# Shaping a nanobody against an RNA 2',3'-cyclic phosphodiesterase

Target, the RNA 2',3'-cyclic phosphodiesterase of Methylacidiphilum: MNHSKDLKEEEKKERFFFAFWPDENLQSLLSKQAKDLFPKIEGRAIPQDSLHITVLFLGWTLPSLIDEITKQIPSFLKPEGFPLSLPFDKAVFKKKGKEGIIWFEATLVPLALEKLIKELIQLMIHKKVDFQAYDKFIPHITVFRHVSYKSVPDNMKKNQPIILPTPFELTIEALHLVRSELRPSGSHYTKIWSYSLKQ

Starting nanobody (VHH): EVQLLESGGGEVQPGGSLRLSCAASGFAIHLFKMSWYRQAPGKQREWVSHIRTNDALKYAESVKGRFTISRDNAKNTLYLQMSSLRAEDTAVYYCARSAMSGGELVDVWGQGTLVTVKP

The site centres on a target loop running from Lys128 to Asp135, beside strands that carry Phe57, Lys94, Lys96 and Trp103. All three of the binder's variable loops (CDRs) reach it. Residues are numbered sequentially along each chain, not by an antibody scheme.

All structures and binding effects here are computed; none was measured. Each mutant is compared with the parent, the best design up to that point, and every substitution is in the binder.

## CDR3 and CDR1 along the target loop

What does S98T/S101I do in CDR3, where Ser98 has no lasting target contact and Ser101 only brushes target Lys96 and Gln132?

Result: The pair is predicted to be beneficial and becomes the parent. Thr98 also lacks a steady partner, and Ile101 just grazes target Tyr134. These contacts do not explain the gain, and neither substitution can be credited alone.

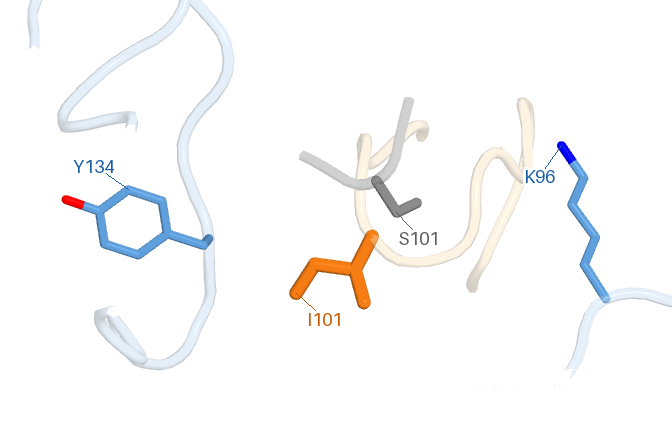
S101I beside target Lys96 and Tyr134, with the old side chain gray, the new one orange and target residues blue. Throughout, dashed lines are the polar contacts of just the one model drawn; only those that persist from model to model count as bonds in the text.

How does F32L/G103R fare, given that Phe32 in CDR1 rests on target Ala133 and Tyr134, while Gly103 in CDR3 has no regular contact?

Result: A predicted loss, so the parent stays. Leu32 only skims target Gln132 and Ala133, and Arg103 finds no stable partner. Losing the ring's broad packing surface is a plausible cause, though the arginine may contribute.

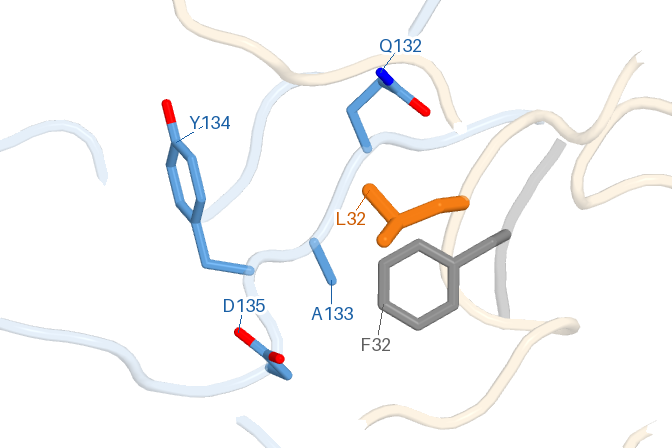
F32L with target Gln132, Ala133, Tyr134 and Asp135.

What happens when M100G removes a CDR3 side chain that lies against target Phe57 and Gln132?

Result: The substitution is predicted to be neutral and is not carried forward. Gly100 makes only glancing contact with target Ala133 and Tyr134. The methionine's packing apparently adds little overall in this parent.

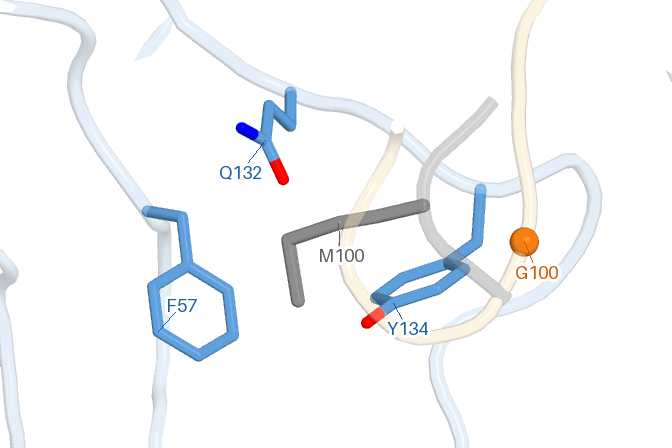
M100G with target Phe57, Gln132 and Tyr134.

## CDR2 around target Asp130

Binder Thr53 hydrogen-bonds to target Asp130 through both backbone and side chain. It also bonds to the backbone of target Phe131 and packs against that residue. What is the effect of T53N?

Result: It is expected to reduce affinity sharply. Asn53 keeps the Phe131 contacts but loses both bonds to Asp130. Binder Leu31 also parts from target Phe131, and binder Asn54 from target Val129. The longer amide probably cannot reproduce the close fit of threonine's hydroxyl.

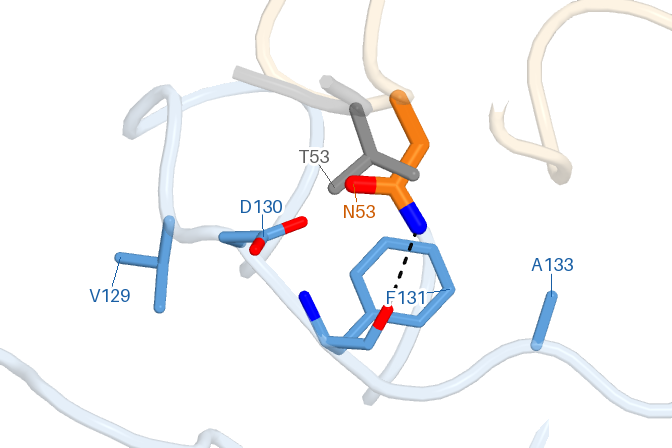
T53N with target Val129, Asp130, Phe131 and Ala133.

And what if T53P puts proline in place of that same hydrogen-bonding threonine?

Result: Proline is predicted to be deleterious, though less so than asparagine. It still leans on target Phe131 but makes none of the hydrogen bonds, having neither a hydroxyl nor a backbone NH. Both mutants suggest that the bonds to Asp130 matter; the hydrogen bonds alone do not explain why proline costs less.

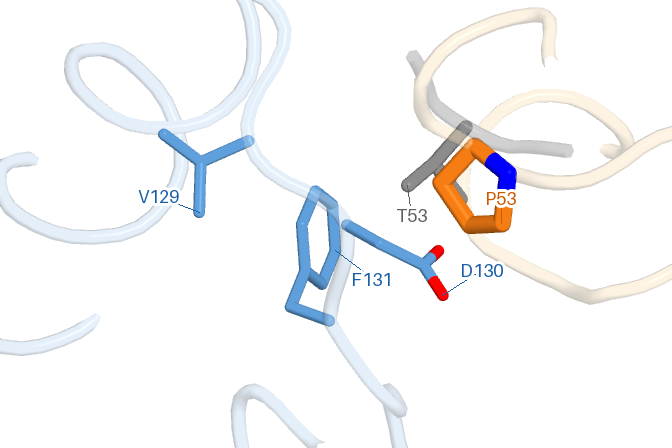
T53P with target Val129, Asp130 and Phe131.

Binder Arg52 forms a salt bridge with target Asp130, and binder Asn54 nestles against target Lys128, Val129 and Asp130. What comes of R52Y/N54K?

Result: A large predicted loss, with no reliable placement of the binder. Tyrosine cannot supply the salt bridge, and lysine would bring positive charge near target Lys128. Either could be responsible.

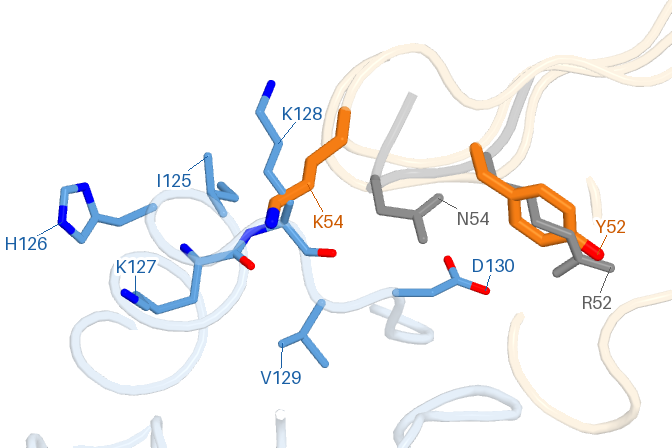
R52Y/N54K laid onto the parent's pose, with target Ile125 through Asp130.

## CDR3 and the target lysines

What follows from G102D/D107N, when binder Gly102 lightly touches target Lys96 and binder Asp107 has no persistent contact?

Result: This mutant is expected to enhance affinity and takes over as parent. Asp102 packs against target Lys94 and forms a salt bridge with it. Binder Met100 gains backbone-to-backbone hydrogen bonds with target Ala133 and Asp135, and binder Ala99 settles against Asp135. In exchange, binder Leu31, Phe32 and Met100 lose their packing on target Phe131, Tyr134 and Gln132, respectively.

The new charge pair may help seat CDR3 along the target loop. However, D107N removes an acid that lay near target Asp135 in the starting design, so either substitution could contribute.

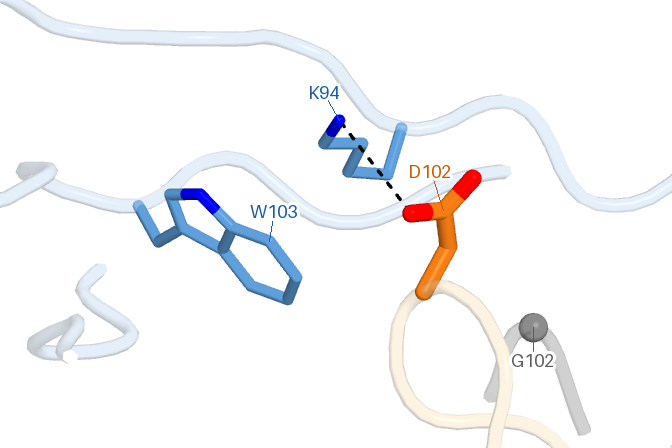
G102D with target Lys94 and Trp103.

Binder Glu104 lies against target Lys96. What does trimming it away with E104G do?

Result: The substitution is predicted to be advantageous and is carried forward in the new parent. Gly104 scarcely reaches Lys96, so no added contact explains the gain. The glutamate made no salt bridge despite its charge, and glycine may let the loop bend more comfortably.

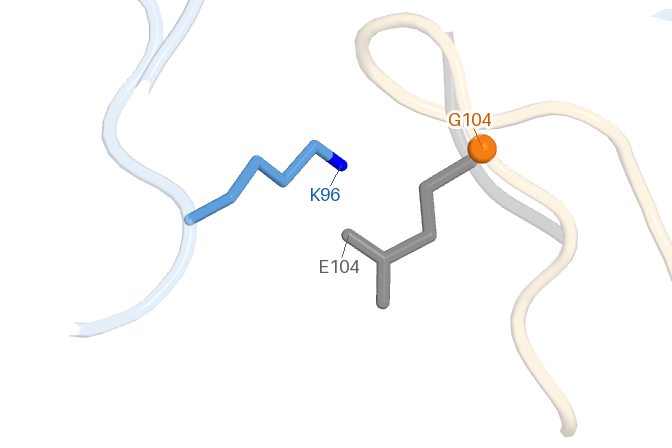
E104G next to target Lys96.

The backbones of binder Ile101 and Asp102 now hydrogen-bond to target Lys96. The isoleucine also packs against target Asp135, while the aspartate pairs with target Lys94. How does I101S/D102G, which restores both starting residues, compare?

Result: The reversion is predicted to be damaging. Ser101 stays against Asp135 and bonds to its backbone, but the Lys94 salt bridge and both Lys96 bonds disappear. Binder Met100 also loses its backbone bond to Asp135, and nearby packing rearranges. This suggests that positions 101 and 102 together help hold CDR3 against the lysines.

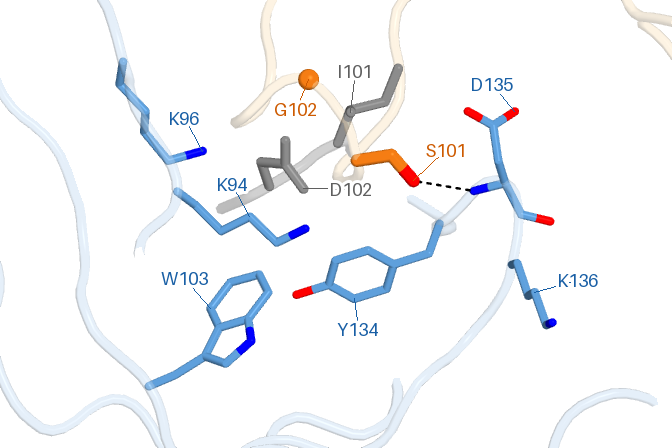
I101S/D102G with target Lys94, Lys96, Trp103 and Tyr134 through Lys136.

What about N54H/G104D, which replaces the asparagine lying along target Lys128 to Asp130 and the glycine at the edge of target Lys96?

Result: Predicted affinity falls steeply. His54 touches the same three residues and Asp104 gains a salt bridge to Lys96, while binder Ala99 leaves target Asp135. Histidine may fit CDR2 poorly, or aspartate may restrict a bend that glycine allows. A new salt bridge does not guarantee a better design.

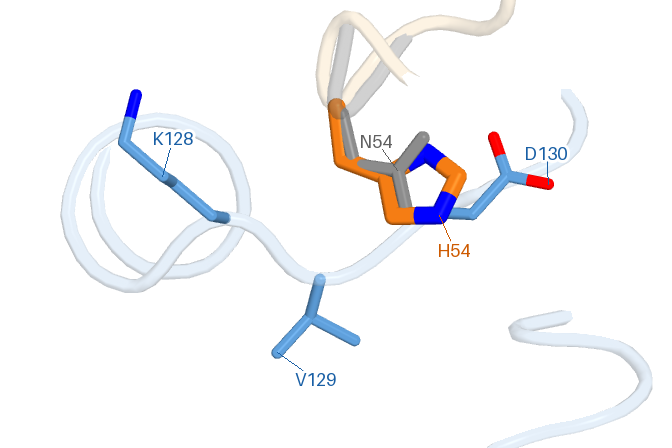
N54H with target Lys128, Val129 and Asp130.

## Around target Asp135 and Ala133

Binder Arg97 makes a salt bridge with target Asp135, and binder Gly103 grazes the target's Ile101 and Trp103. What does R97N/G103K change?

Result: It is predicted to be strongly deleterious, and the complex cannot be modelled with confidence. Asparagine gives up the charge that pairs with Asp135, while lysine may crowd the two hydrophobic target residues.

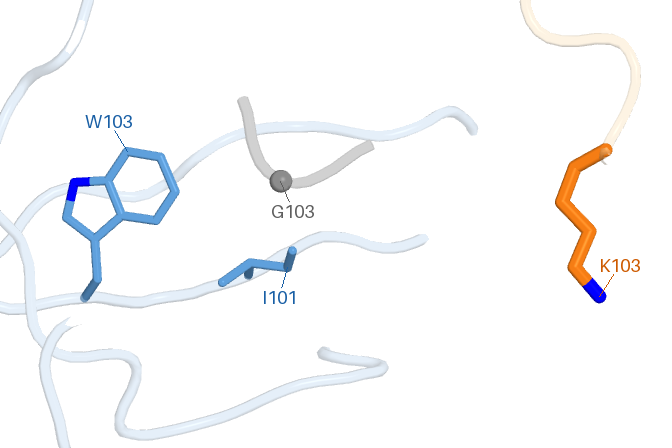
G103K laid onto the parent's pose, with target Ile101 and Trp103.

How does R97S/G103R behave at the same two positions?

Result: Again a large predicted loss, without a dependable binding pose. Both mutants remove Arg97 and put a long, positive side chain at binder position 103, so they cannot separate a missing salt bridge from possible crowding.

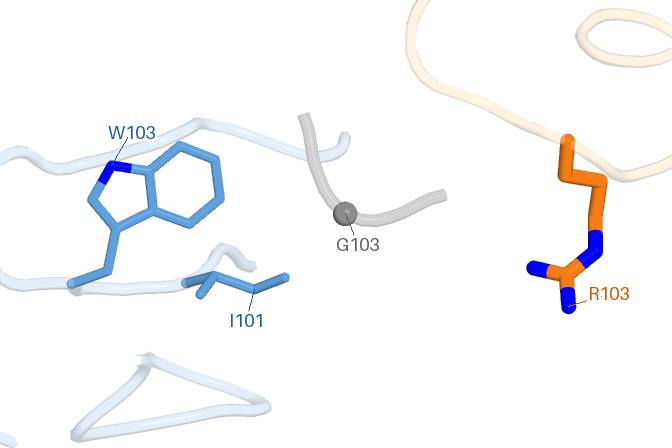
G103R superposed on the parent's pose, with target Ile101 and Trp103.

Binder Phe32 sits on target Ala133, and binder Asn54 on target Lys128 to Asp130. What if F32E/N54E makes both acidic?

Result: The pair is expected to reduce affinity greatly, and no convincing pose emerges. Glu32 would place a charge where a ring packed against alanine. Glu54 might be repelled by target Asp130, even with Lys128 nearby. Their separate effects are unknown.

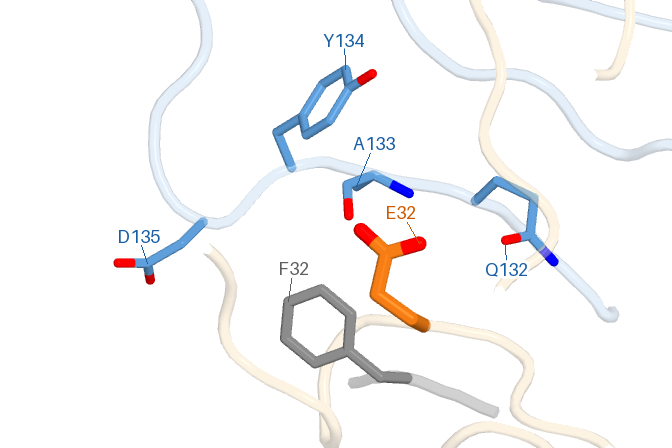
F32E with target Gln132, Ala133, Tyr134 and Asp135.

## CDR3 between target Phe57 and Lys94

Binder Met100 packs against target Phe57 and Tyr134 and pairs its backbone with target Ala133 and Asp135, while binder Asp102 engages target Lys94 and Lys96. What is the effect of M100W/D102A?

Result: A predicted loss. Trp100 lies against target Gln132 and Tyr134 and keeps the Ala133 bond, but lacks the Phe57 contact and the Asp135 bond. Ala102 rests on target Trp103 instead of the lysines. The new packing probably fails to repay the lost polar interactions.

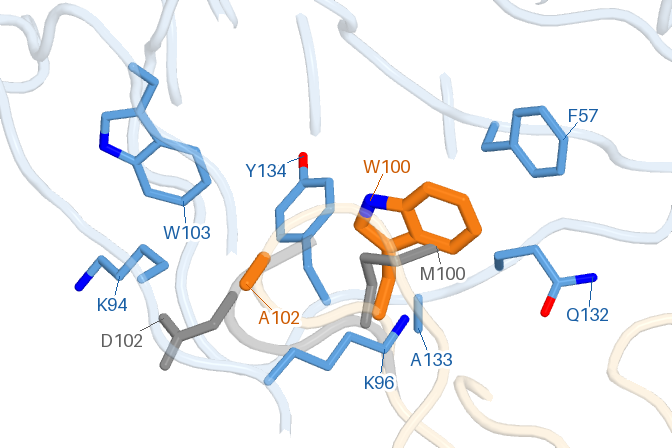
M100W/D102A with target Phe57, Lys94, Lys96, Trp103 and Gln132 through Tyr134.

What if D102A/G104E moves the negative charge from binder position 102, paired with target Lys94, to position 104, which brushes target Lys96?

Result: The move is predicted to be damaging. Ala102 retains packing on Lys94 and the backbone bond to Lys96, but not the salt bridge. Glu104 meets Lys96 without forming a replacement. Since glycine was favored over glutamate at 104 when tested alone, the blame cannot be assigned to D102A only.

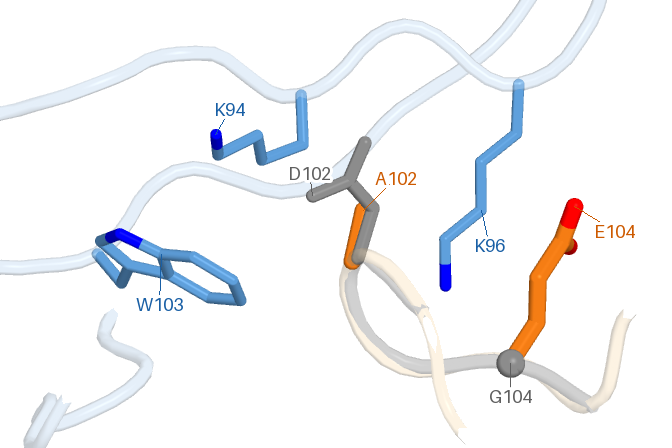
D102A/G104E with target Lys94, Lys96 and Trp103.

How does N54Y/M100W fare, placing aromatic rings where binder Asn54 meets target Lys128 to Asp130 and binder Met100 meets target Phe57 and Tyr134?

Result: It is predicted to be highly deleterious, and the binder shifts on the target. Tyr54 keeps the same neighbours. Trp100 reaches target Arg15, Phe57, Gly59, Trp60 and Gln132, trading its backbone bonds with Ala133 and Asp135 for one to Gln132. Binder Leu31 gains contacts with target Ala133 and Tyr134.

Meanwhile, the salt bridges from binder Asp55 to target Lys128 and from binder Arg97 to target Asp135 break. The added bulk seems to buy local packing by displacing the binder from both ends of the target loop.

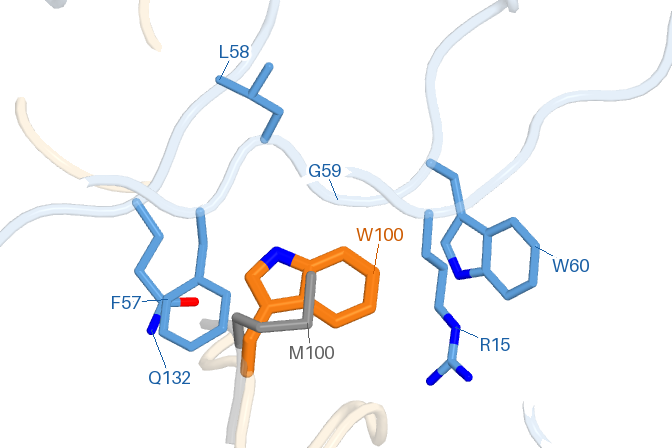
M100W with the parent laid onto the new pose, showing target Arg15, Phe57 through Trp60, and Gln132.

## The interface as a whole

The best design carries S98T/S101I/G102D/E104G/D107N. It shows a large predicted gain over the start, and its interface is modelled with confidence.

Final sequence: EVQLLESGGGEVQPGGSLRLSCAASGFAIHLFKMSWYRQAPGKQREWVSHIRTNDALKYAESVKGRFTISRDNAKNTLYLQMSSLRAEDTAVYYCARTAMIDGGLVNVWGQGTLVTVKP

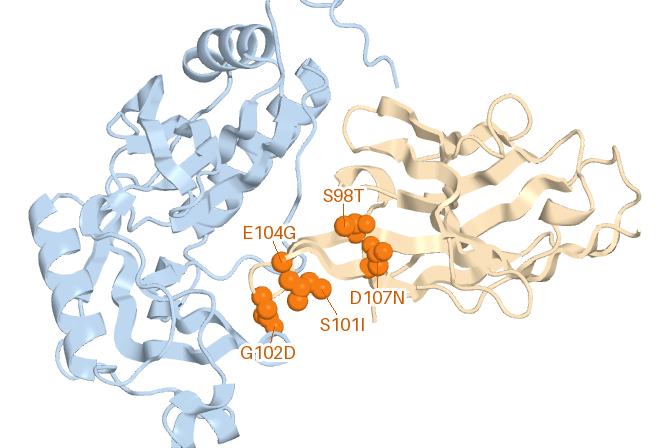
The final complex, with the target pale blue, the binder pale orange and side chains that differ from the start as orange spheres.

The predictions favor a binder that follows the target loop closely and complements its charges. In CDR2, the clearest preference is for Thr53, whose hydroxyl and backbone both bond to target Asp130. Around it, the favored design keeps a compact, neutral Asn54, with Arg52 facing target Asp130 and Asp55 facing target Lys128. Farther along, binder Phe32 covers target Ala133 and binder Arg97 pairs with target Asp135.

In CDR3, the predictions favor backbone hydrogen bonds from positions 100 to 102, isoleucine at 101, an acid at 102 for target Lys94, and glycines at 103 and 104. Methionine suits position 100, although its side chain was dispensable in an early parent. Only positions 53, 100 and 104 were changed singly, so the other preferences are less certain.

The predictions argue against replacing Thr53, giving up the existing salt bridges or the Phe32 ring, and adding bulk or charge at 54. They also disfavor mutants with tryptophan at 100, long basic side chains at 103 or acids at 104, even where these bring new contacts.